# Mutating an antibody Fv against ferrous iron transport protein A

The target was ferrous iron transport protein A from Pseudomonadaceae, a small protein associated with bacterial iron uptake.

Target sequence: MHDLQAQRRYRIAGYRPGIGAAFRQRLFSMGLLPGAELQVRRVAPLGDPVQVDTRQCSLVLRRRDLAFLQLTPQD

Starting Fv: VH: QVQLKQSGPGLVQPSQSLSITCTVSGFSLTDYAVHWVRQSPGKGLEWLGLIDGPTIEAYSPAFISRLSISEDNSKSQVFFKMNSLQADDTAIYFCARSLFINGINVFEYWGQGTSVTVSS VL: DIVMTQSQKFMSTTVGDRVSITCKASQNIGSAVAWYQQKPGQSPKLLIYSASTRHTGVPDRFTGSGSGTDFTLTISNMQSEDLADYFCQQTFNPPRQTFGGGTKLEIK

This is the structural model for those sequences.
């Protein structure tokens, strides 16, 4: 699904259509919105949780939560 | 009647861990994020992190290496644990709830504060 | 980081006065400012959000104004219970929260 790699950078292109309005607002309130950039810092050994950095903070969340984001790798 | 009640130690030895429990009532942890803010004479108010239940945590970059925030929604409790305390971690620690569900992060409700002194 | 600066740490006032407390943001943040009151030994109390929206139960003698980088909390007809510390907060780039250093109102 999301093949997130440690130390890789991504830009958020949008939210996937299946996201509920309440959860979209939560991601927005965390700075996870279209146009924002994030860098994966860690993927835990079992694949969850994932630590990502934005310009504002460090986030710890699950891969299934990130799956609602349309991510474009930034090489 | 929204309330946040804090428990935890007031005196901590250097290099030890601080644990604070914030027990909430009048709202669901699945609806609102709970934030942690500390206040010290030298640095004033500092945002430390949040948990937005059940699965999202955010941390100030300065604290990610030694702070964890977790919750037990069935008990309406949020847990704050910070490791490796030093003298400049002496502060009053607050839990706080945002004003709106999934909205602007301003803090309408605050716990009473936990005064923490790190003695040498 | 967005830095919020309250240039006056202390302000002298008397009951009945009009007092204006300023806060300056290091970049344009539109109207994304909140104001808090804090009395000794107490938690902060929300007064104003979105620069000018008064929170429920806050007396109308408290008004917020400003946009962009310069923000003001004004207390008209100062009361003795209004002697406190006042802090601004930026709400422009969640989840990060940054606060001004505070302004303490004192009796002249």
């Amino acid at each position: 699904m999301h093949d997130l790699q440690a130390q890789r950078r991504y830009r958020i292109a949008g939210y996937r259509p299946g996201i509920g309005a309440a959860f979209r607002q939560r991601l927005f309130s965390m700075g996870l919105l279209p146009g924002a950039e994030l860098q994966v810092r860690r993927v835990a050994p079992l694949g969850d949780p994932v630590q990502v950095d934005t310009r504002q903070c460090s986030l710890v969340l699950r891969r299934r939560d990130l799956a609602f984001l349309q991510l474009t790798p930034q090489d | 009647q929204v309330q946040l009640k804090q428990s935890g130690p007031g005196l901590v030895q250097p290099s030890q861990s601080l644990s604070i429990t914030c027990t909430v009532s009048g709202f669901s942890l699945t609806d609102y994020a709970v934030h942690w803010v500390r206040q010290s004479p030298g640095k004033g108010l500092e945002w430390l992190g949040l948990i937005d239940g059940p699965t999202i945590e955010a941390y100030s970059p300065a604290f990610i290496s030694r702070l964890s925030i977790s919750e037990d929604n069935s008990k309406s409790q949020v847990f704050f644990k910070m490791n490796s305390l030093q003298a400049d971690d002496t502060a009053i620690y607050f839990c706080a709830r945002s004003l709106f569900i999934n909205g602007i992060n301003v803090f309408e409700y605050w716990g009473q504060g936990t005064s923490v002194t790190v003695s040498s | 980081d967005i830095v919020m600066t309250q240039s006056q740490k202390f302000m002298s006032t008397t009951v009945g006065d009009r007092v204006s407390i300023t806060c300056k943001a290091s970049q344009n943040i539109g109207s994304a400012v909140a104001w808090y009151q804090q009395k000794p030994g107490q938690s902060p109390k929300l007064l104003i959000y979105s620069a000018s929206t008064r929170h429920t139960g806050v007396p109308d003698r408290f008004t917020g104004s400003g946009s962009g980088t310069d923000f003001t909390l004004t207390i008209s007809n100062m009361q003795s219970e209004d002697l406190a510390d006042y802090f601004c907060q930026q709400t422009f780039n969640p989840p990060r929260q940054t606060f001004g250093g505070g302004t303490k109102l004192e009796i002249k």

Residues are numbered sequentially along each chain. The site joined a helix carrying target Arg26, Ser29 and Met30 to a loop residue, Gln56, and the strand from Cys57 to Leu61. In the starting model, CDR-H2 of VH ran along that strand, CDR-H3 met the helix, and CDR-L3 of VL reached both the helix and the start of the strand.

All structures and outcomes here were computed, and none was tested by experiment. Each variant was compared with the parent sequence, meaning the best design up to that point.

1. The first variant combined VL Asn93→Thr + Gln97→Tyr in CDR-L3. Asn93 had rested against target Gln56 and hydrogen-bonded to it, while Gln97 had no lasting contact. The pair gave a predicted gain and became the parent sequence. Thr93 stayed against Gln56 without the bond, Tyr97 grazed target Ser29, and VH Ile56 picked up target Leu61 and Asp65. The Fv may have settled differently, but neither mutation could be credited alone.

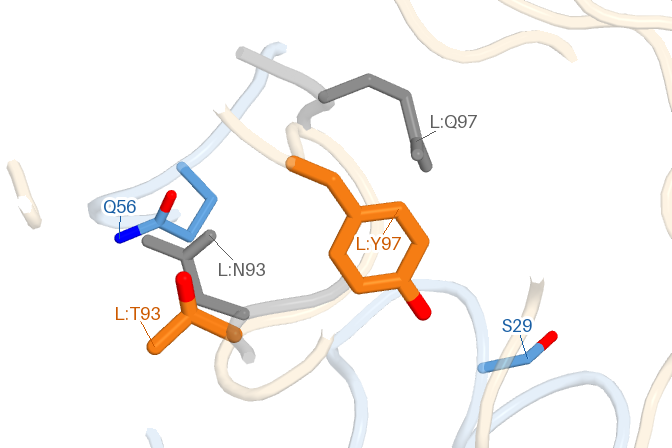
VL Asn93→Thr + Gln97→Tyr near target Ser29 and Gln56, with old side chains in gray, new ones in orange and target residues in blue. Throughout, dashed lines are the polar contacts of just the one model drawn; the discussion ignores those that don't recur across predictions.

2. VL Arg96→Asn shortened a residue that lay against target Gln56 and hydrogen-bonded to its backbone. The result was a predicted loss. Asn96 kept both interactions, and backbone bonds to target Arg26 shifted among VH residues, so the contacts offered no clear explanation.

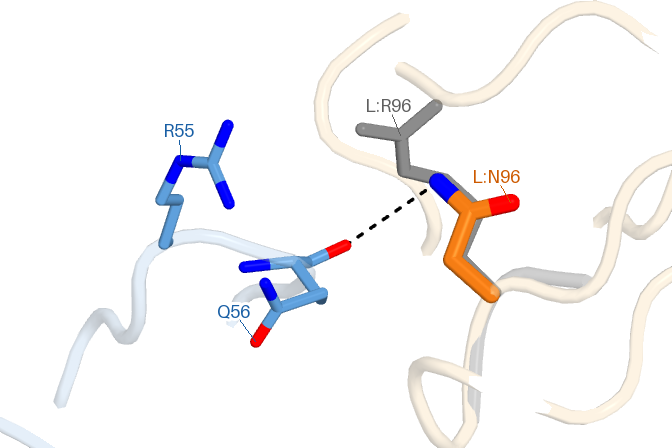
VL Arg96→Asn beside target Arg55 and Gln56.

3. VH Ile56→Val trimmed a CDR-H2 side chain nestled among target Phe23, Met30, Leu61 and Asp65. Removing that one carbon brought a large predicted loss. Valine still touched Met30 and Leu61 but no longer reached Phe23 or Asp65, suggesting that this mostly hydrophobic patch needed isoleucine's full length.

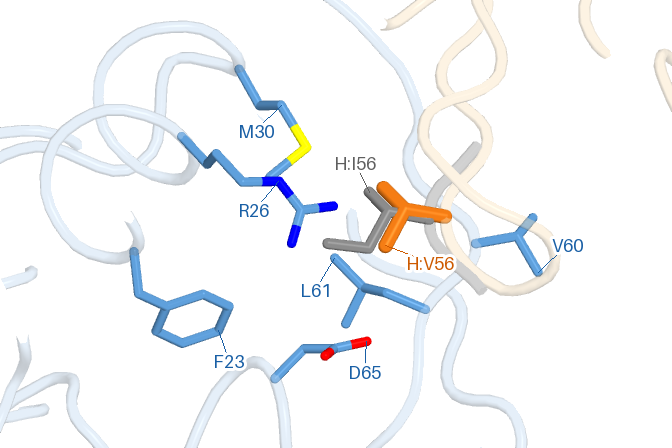
VH Ile56→Val among target Phe23, Arg26, Met30, Val60, Leu61 and Asp65.

4. VL Pro94→Val + Pro95→Trp replaced adjacent CDR-L3 prolines, the first touching target Ser29 and the second Met30 and Cys57. A large predicted loss followed, and the Fv could not be placed reliably. Proline restricts the backbone, so the loop may have lost its shape, or tryptophan may have been too bulky.

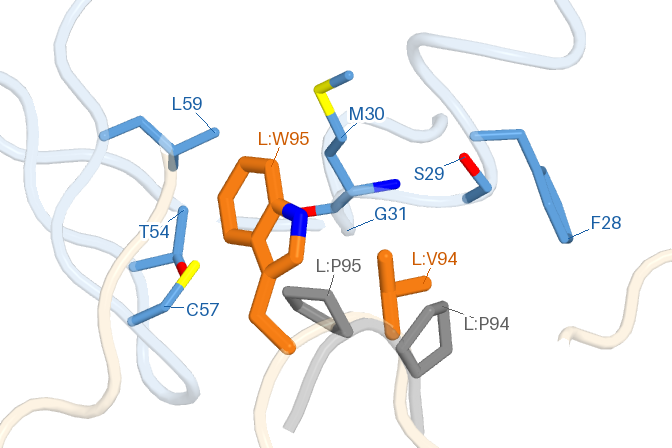
VL Pro94→Val + Pro95→Trp, laid onto the parent's pose near target Ser29, Met30 and Cys57.

5. VL Pro94→Tyr + Arg96→Tyr put aromatic rings where proline had met target Ser29 and arginine had bonded to the Gln56 backbone. This too was a large predicted loss, with no dependable binding geometry. Crowding or a change in loop shape was plausible, though either mutation could have been responsible.

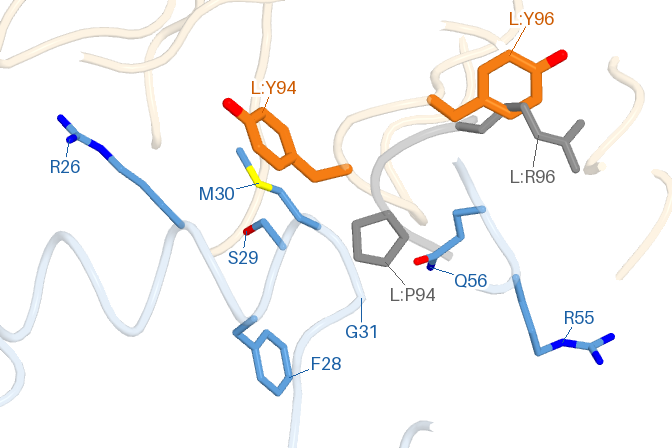
VL Pro94→Tyr + Arg96→Tyr near target Phe28, Ser29, Arg55 and Gln56.

6. VH Phe100→Leu altered a CDR-H3 residue lying against Gln25 and Ser29 on the target helix. It produced a predicted gain and was carried forward. Leu100 touched Gln25 and Arg26, and VL Pro94 now reached target Phe28 as well. The smaller, still hydrophobic side chain probably let the loops fit the helix more closely.

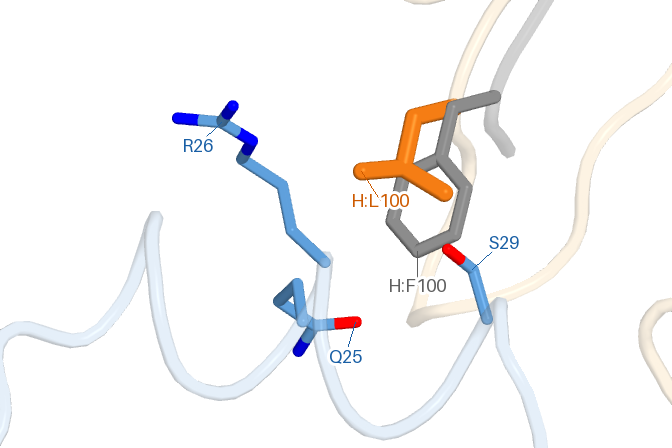
VH Phe100→Leu beside target Gln25, Arg26 and Ser29.

7. Next came VH Leu100→Asp + VL Thr93→Leu, at positions touching target Gln25 and Arg26, and target Gln56, respectively. The predicted loss was large. Leu93 still met Gln56, but Asp100 made no persistent contact, even with a positive arginine nearby. A short, charged group may have been a poor substitute for leucine's nonpolar surface, although the VL mutation could also have contributed.

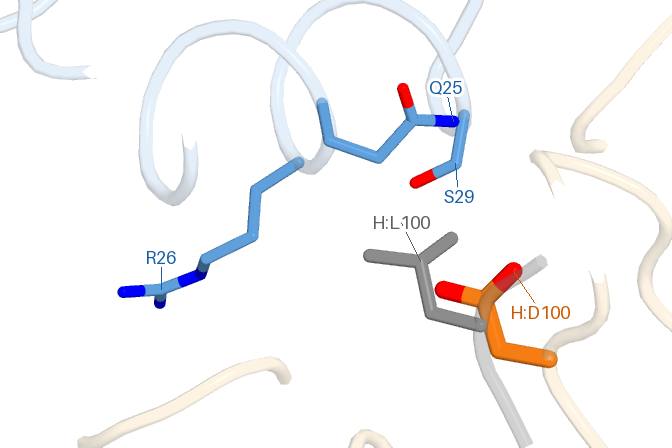
VH Leu100→Asp beside target Gln25, Arg26 and Ser29.

8. VH Gly53→Tyr added a ring to a CDR-H2 position that had only brushed target Arg26. The prediction was essentially unchanged, and the parent sequence stayed. Tyr53 hydrogen-bonded to Arg26 through its backbone, which needs no particular side chain, so the ring apparently added little.

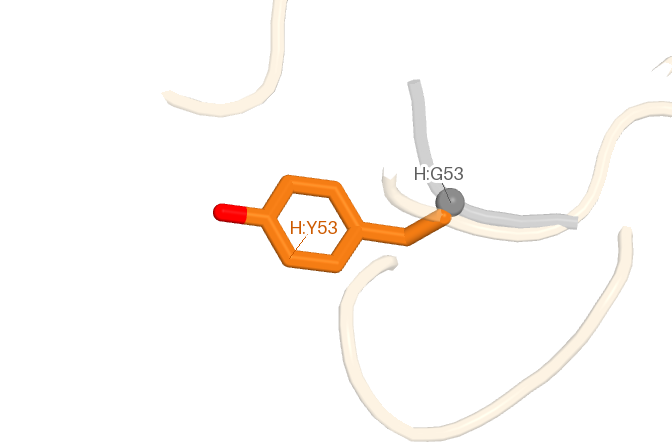
VH Gly53→Tyr, with no target residue close enough to be drawn.

9. VL Arg96→Leu removed a positive side chain whose remaining contact was the hydrogen bond to the target Gln56 backbone. It came out about level with the parent and was not kept. Leucine lay against Gln56 without bonding to it. Since asparagine had kept the bond and lost ground, that bond seemed a poor guide to this position.

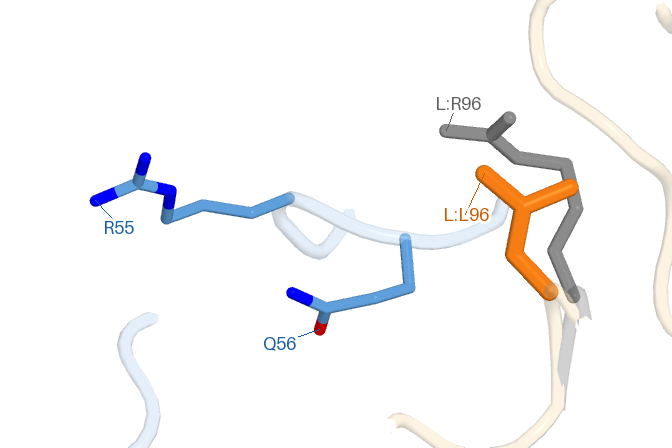
VL Arg96→Leu beside target Arg55 and Gln56.

10. In CDR-H3, VH Asn102→Thr + Gly103→His changed an asparagine that skimmed target Gln25 and Phe28 and a glycine bonded backbone to backbone with Ser29. Together they caused a large predicted loss. Neither new residue held a contact, and VH Leu100 came away from Gln25. Glycine permits close approaches and unusual backbone angles, so replacing it may have displaced the loop, though the two mutations were not separated.

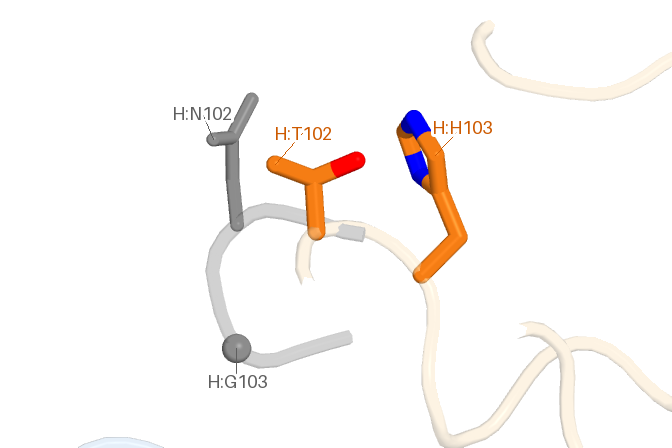
VH Asn102→Thr + Gly103→His, with the old binder laid onto the new pose and no target residue close enough to be drawn.

11. VH Tyr59→Leu changed a CDR-H2 residue whose backbone hydrogen-bonded to that of target Ser58. Neither a gain nor a loss was predicted, so tyrosine remained. The bond survived, while VH Ala58 gained contact with target Cys57 and VH Glu57 lost its packing against Val60. The main chain seemed to matter more here than the ring.

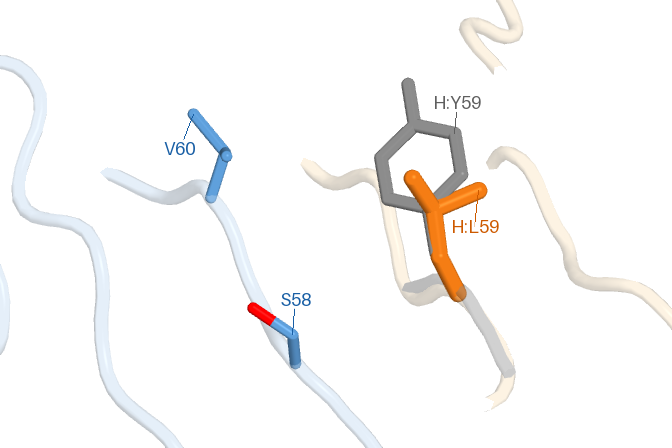
VH Tyr59→Leu beside target Ser58 and Val60.

12. VH Leu100→Phe + VL Pro95→Lys restored phenylalanine where leucine had touched target Gln25 and Arg26, and replaced the proline against Met30 and Cys57. The outcome was a large predicted loss, with the Fv's placement uncertain. This sequence differed from variant 1 only by Lys95, which pointed to that mutation. A flexible, charged residue probably suited neither the loop nor its nonpolar partners.

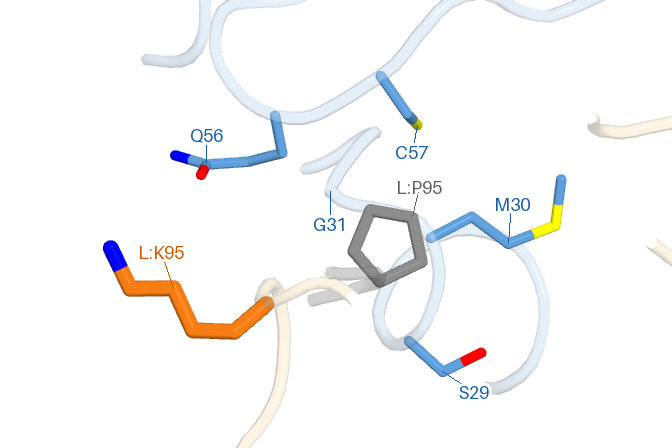
VL Pro95→Lys near target Ser29, Met30, Gln56 and Cys57.

13. VH Glu57→Leu + Gly103→Thr involved two backbone-bonded positions: Glu57 paired with and lay against target Val60, and Gly103 paired with Ser29. The models showed a large predicted loss. Leu57 preserved the Val60 interactions, but Thr103 only grazed Ser29, and VH Ile56 lost target Leu61. The missing Ser29 bond again cast suspicion on replacing glycine, without proving it the cause.

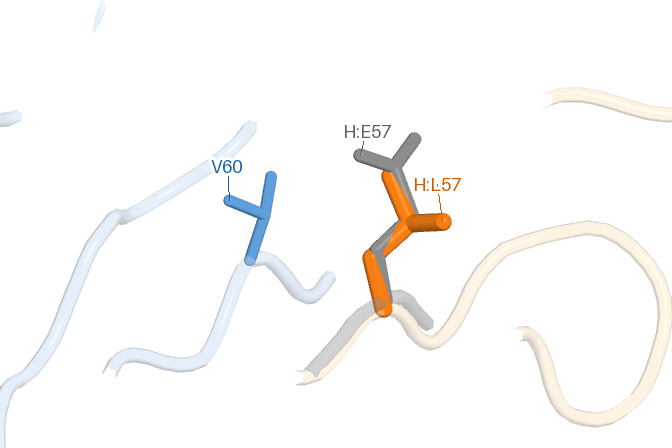
VH Glu57→Leu beside target Val60.

14. VH Asn102→Ile + VL Pro94→Arg replaced a residue in light contact with target Gln25 and Phe28 and a proline resting on Phe28 and Ser29. A large loss was predicted. Arg94 kept proline's partners and Ile102 still brushed Gln25, though VH Leu100 lost that residue. These modest changes did not explain so large a drop; altered loop shape was one possibility.

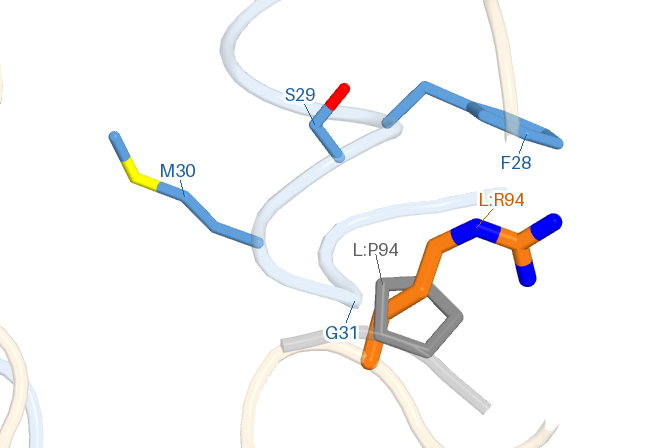
VL Pro94→Arg near target Phe28, Ser29, Met30 and Gly31.

15. VH Ile56→Arg + Tyr59→Lys brought positive charges into CDR-H2, where isoleucine had touched target Met30, Leu61 and Asp65 and tyrosine had paired with the Ser58 backbone. The variant suffered a large predicted loss and had no trustworthy docked position. Burying arginine in a largely nonpolar patch would be costly, but Lys59 may have shared the blame.

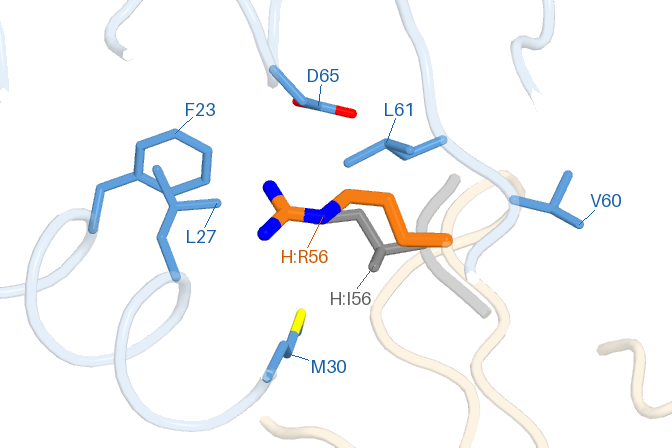
VH Ile56→Arg, laid onto the parent's pose near target Phe23, Met30, Leu61 and Asp65.

16. VH Thr55→Leu enlarged a small polar CDR-H2 residue that sat against target Arg62. This registered as a predicted loss. Leucine made only glancing contact with Val60, Leu61 and Arg62, and neighboring VH Ile56 lost target Asp65. Threonine's size and hydroxyl probably suited this charged edge better.

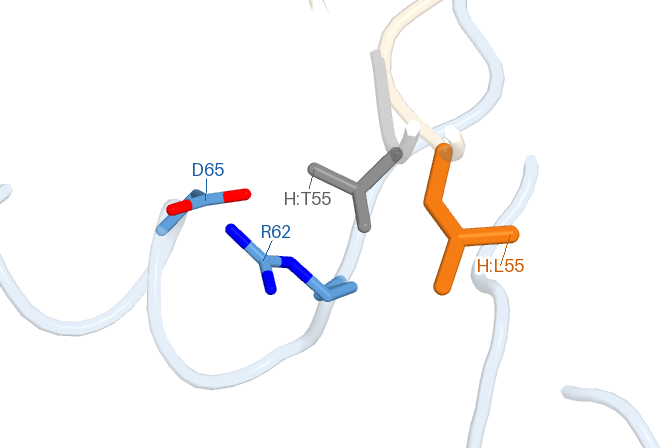
VH Thr55→Leu beside target Arg62 and Asp65.

17. VL Arg96→Pro placed a third consecutive proline in CDR-L3, at the residue bonded to the target Gln56 backbone. It led to a large predicted loss. Pro96 touched Gln56 without the bond, and CDR-H2 contacts rearranged, with VH Ile56 losing target Asp65 and VH Ala58 losing Leu59. Leucine had given up the same bond harmlessly, so proline's backbone constraint was the likelier cause.

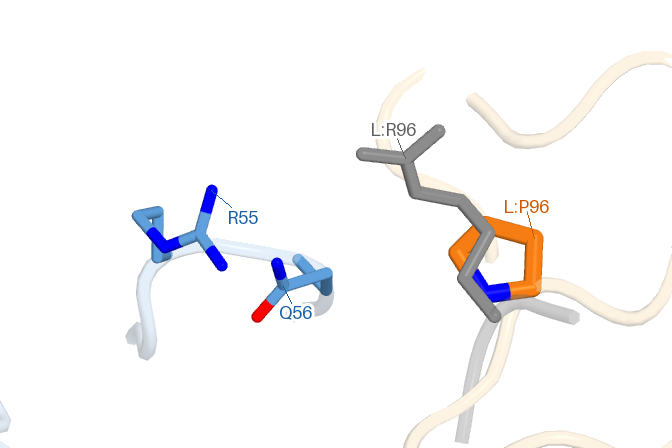
VL Arg96→Pro beside target Arg55 and Gln56.

18. VH Glu57→Met exchanged the acidic residue that lay against target Val60 and paired with its backbone. The mutation earned a predicted gain and was kept. Both interactions remained, so the contacts alone did not explain it. An uncharged, flexible side chain may simply have been a better neighbor for valine; leucine had been tried here only alongside a Gly103 mutation.

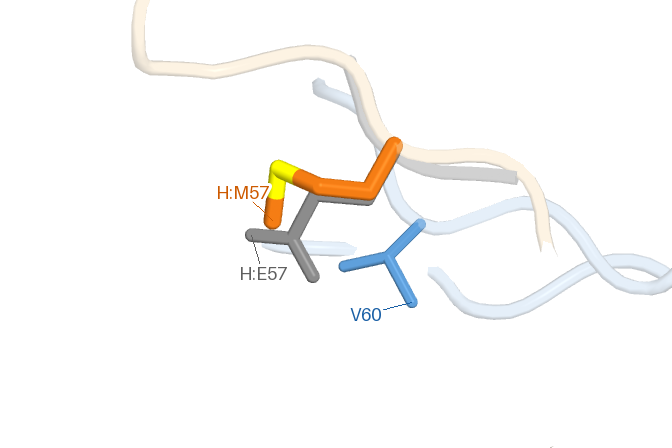
VH Glu57→Met beside target Val60.

Variant 18 was the best design overall, carrying VH Glu57→Met + Phe100→Leu and VL Asn93→Thr + Gln97→Tyr. It showed a large predicted gain over the starting Fv, with a confidently modelled interface.

Final Fv: VH: QVQLKQSGPGLVQPSQSLSITCTVSGFSLTDYAVHWVRQSPGKGLEWLGLIDGPTIMAYSPAFISRLSISEDNSKSQVFFKMNSLQADDTAIYFCARSLLINGINVFEYWGQGTSVTVSS VL: DIVMTQSQKFMSTTVGDRVSITCKASQNIGSAVAWYQQKPGQSPKLLIYSASTRHTGVPDRFTGSGSGTDFTLTISNMQSEDLADYFCQQTFTPPRYTFGGGTKLEIK

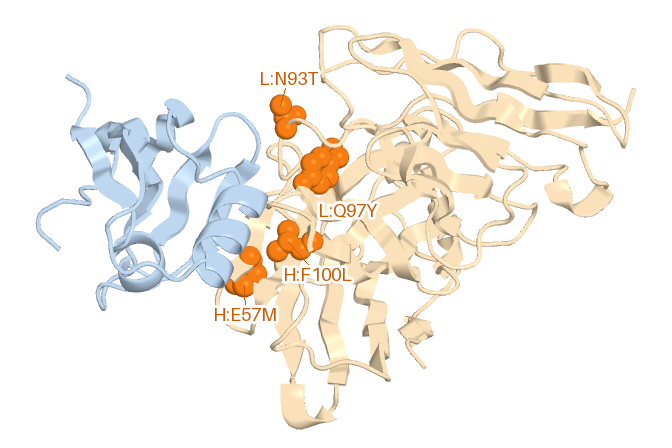
The whole final complex, with the target in pale blue, the binder in pale orange and side chains that differ from the start as orange spheres.

Along the target strand, the predictions favored CDR-H2 backbone pairing from VH positions 57 and 59 to Val60 and Ser58, with methionine at 57 and either tyrosine or leucine at 59. They favored a full-length isoleucine at VH 56 against target Met30 and Leu61, and a small polar threonine at VH 55 beside Arg62. VH Asp52 supplied a salt bridge to target Arg26, although it was never mutated.

At the target helix, the models preferred leucine at VH 100 and supported keeping VH Gly103 for its backbone bond to Ser29. They also supported keeping VL Pro94 against target Phe28 and Ser29, and VL Pro95 against Met30 and Cys57. VL Thr93 and Tyr97 helped as a pair, and VL 96 accepted arginine or leucine.

The predictions argued against shortening VH Ile56, putting leucine at VH 55, asparagine or proline at VL 96, or lysine at VL 95. Every variant that replaced VH Asn102, VH Gly103 or VL Pro94, or put a charge at VH 56 or 100, also fared badly, though always with a second mutation present. Overall, they favored closely fitting nonpolar side chains on loops that kept their backbone bonds to the target.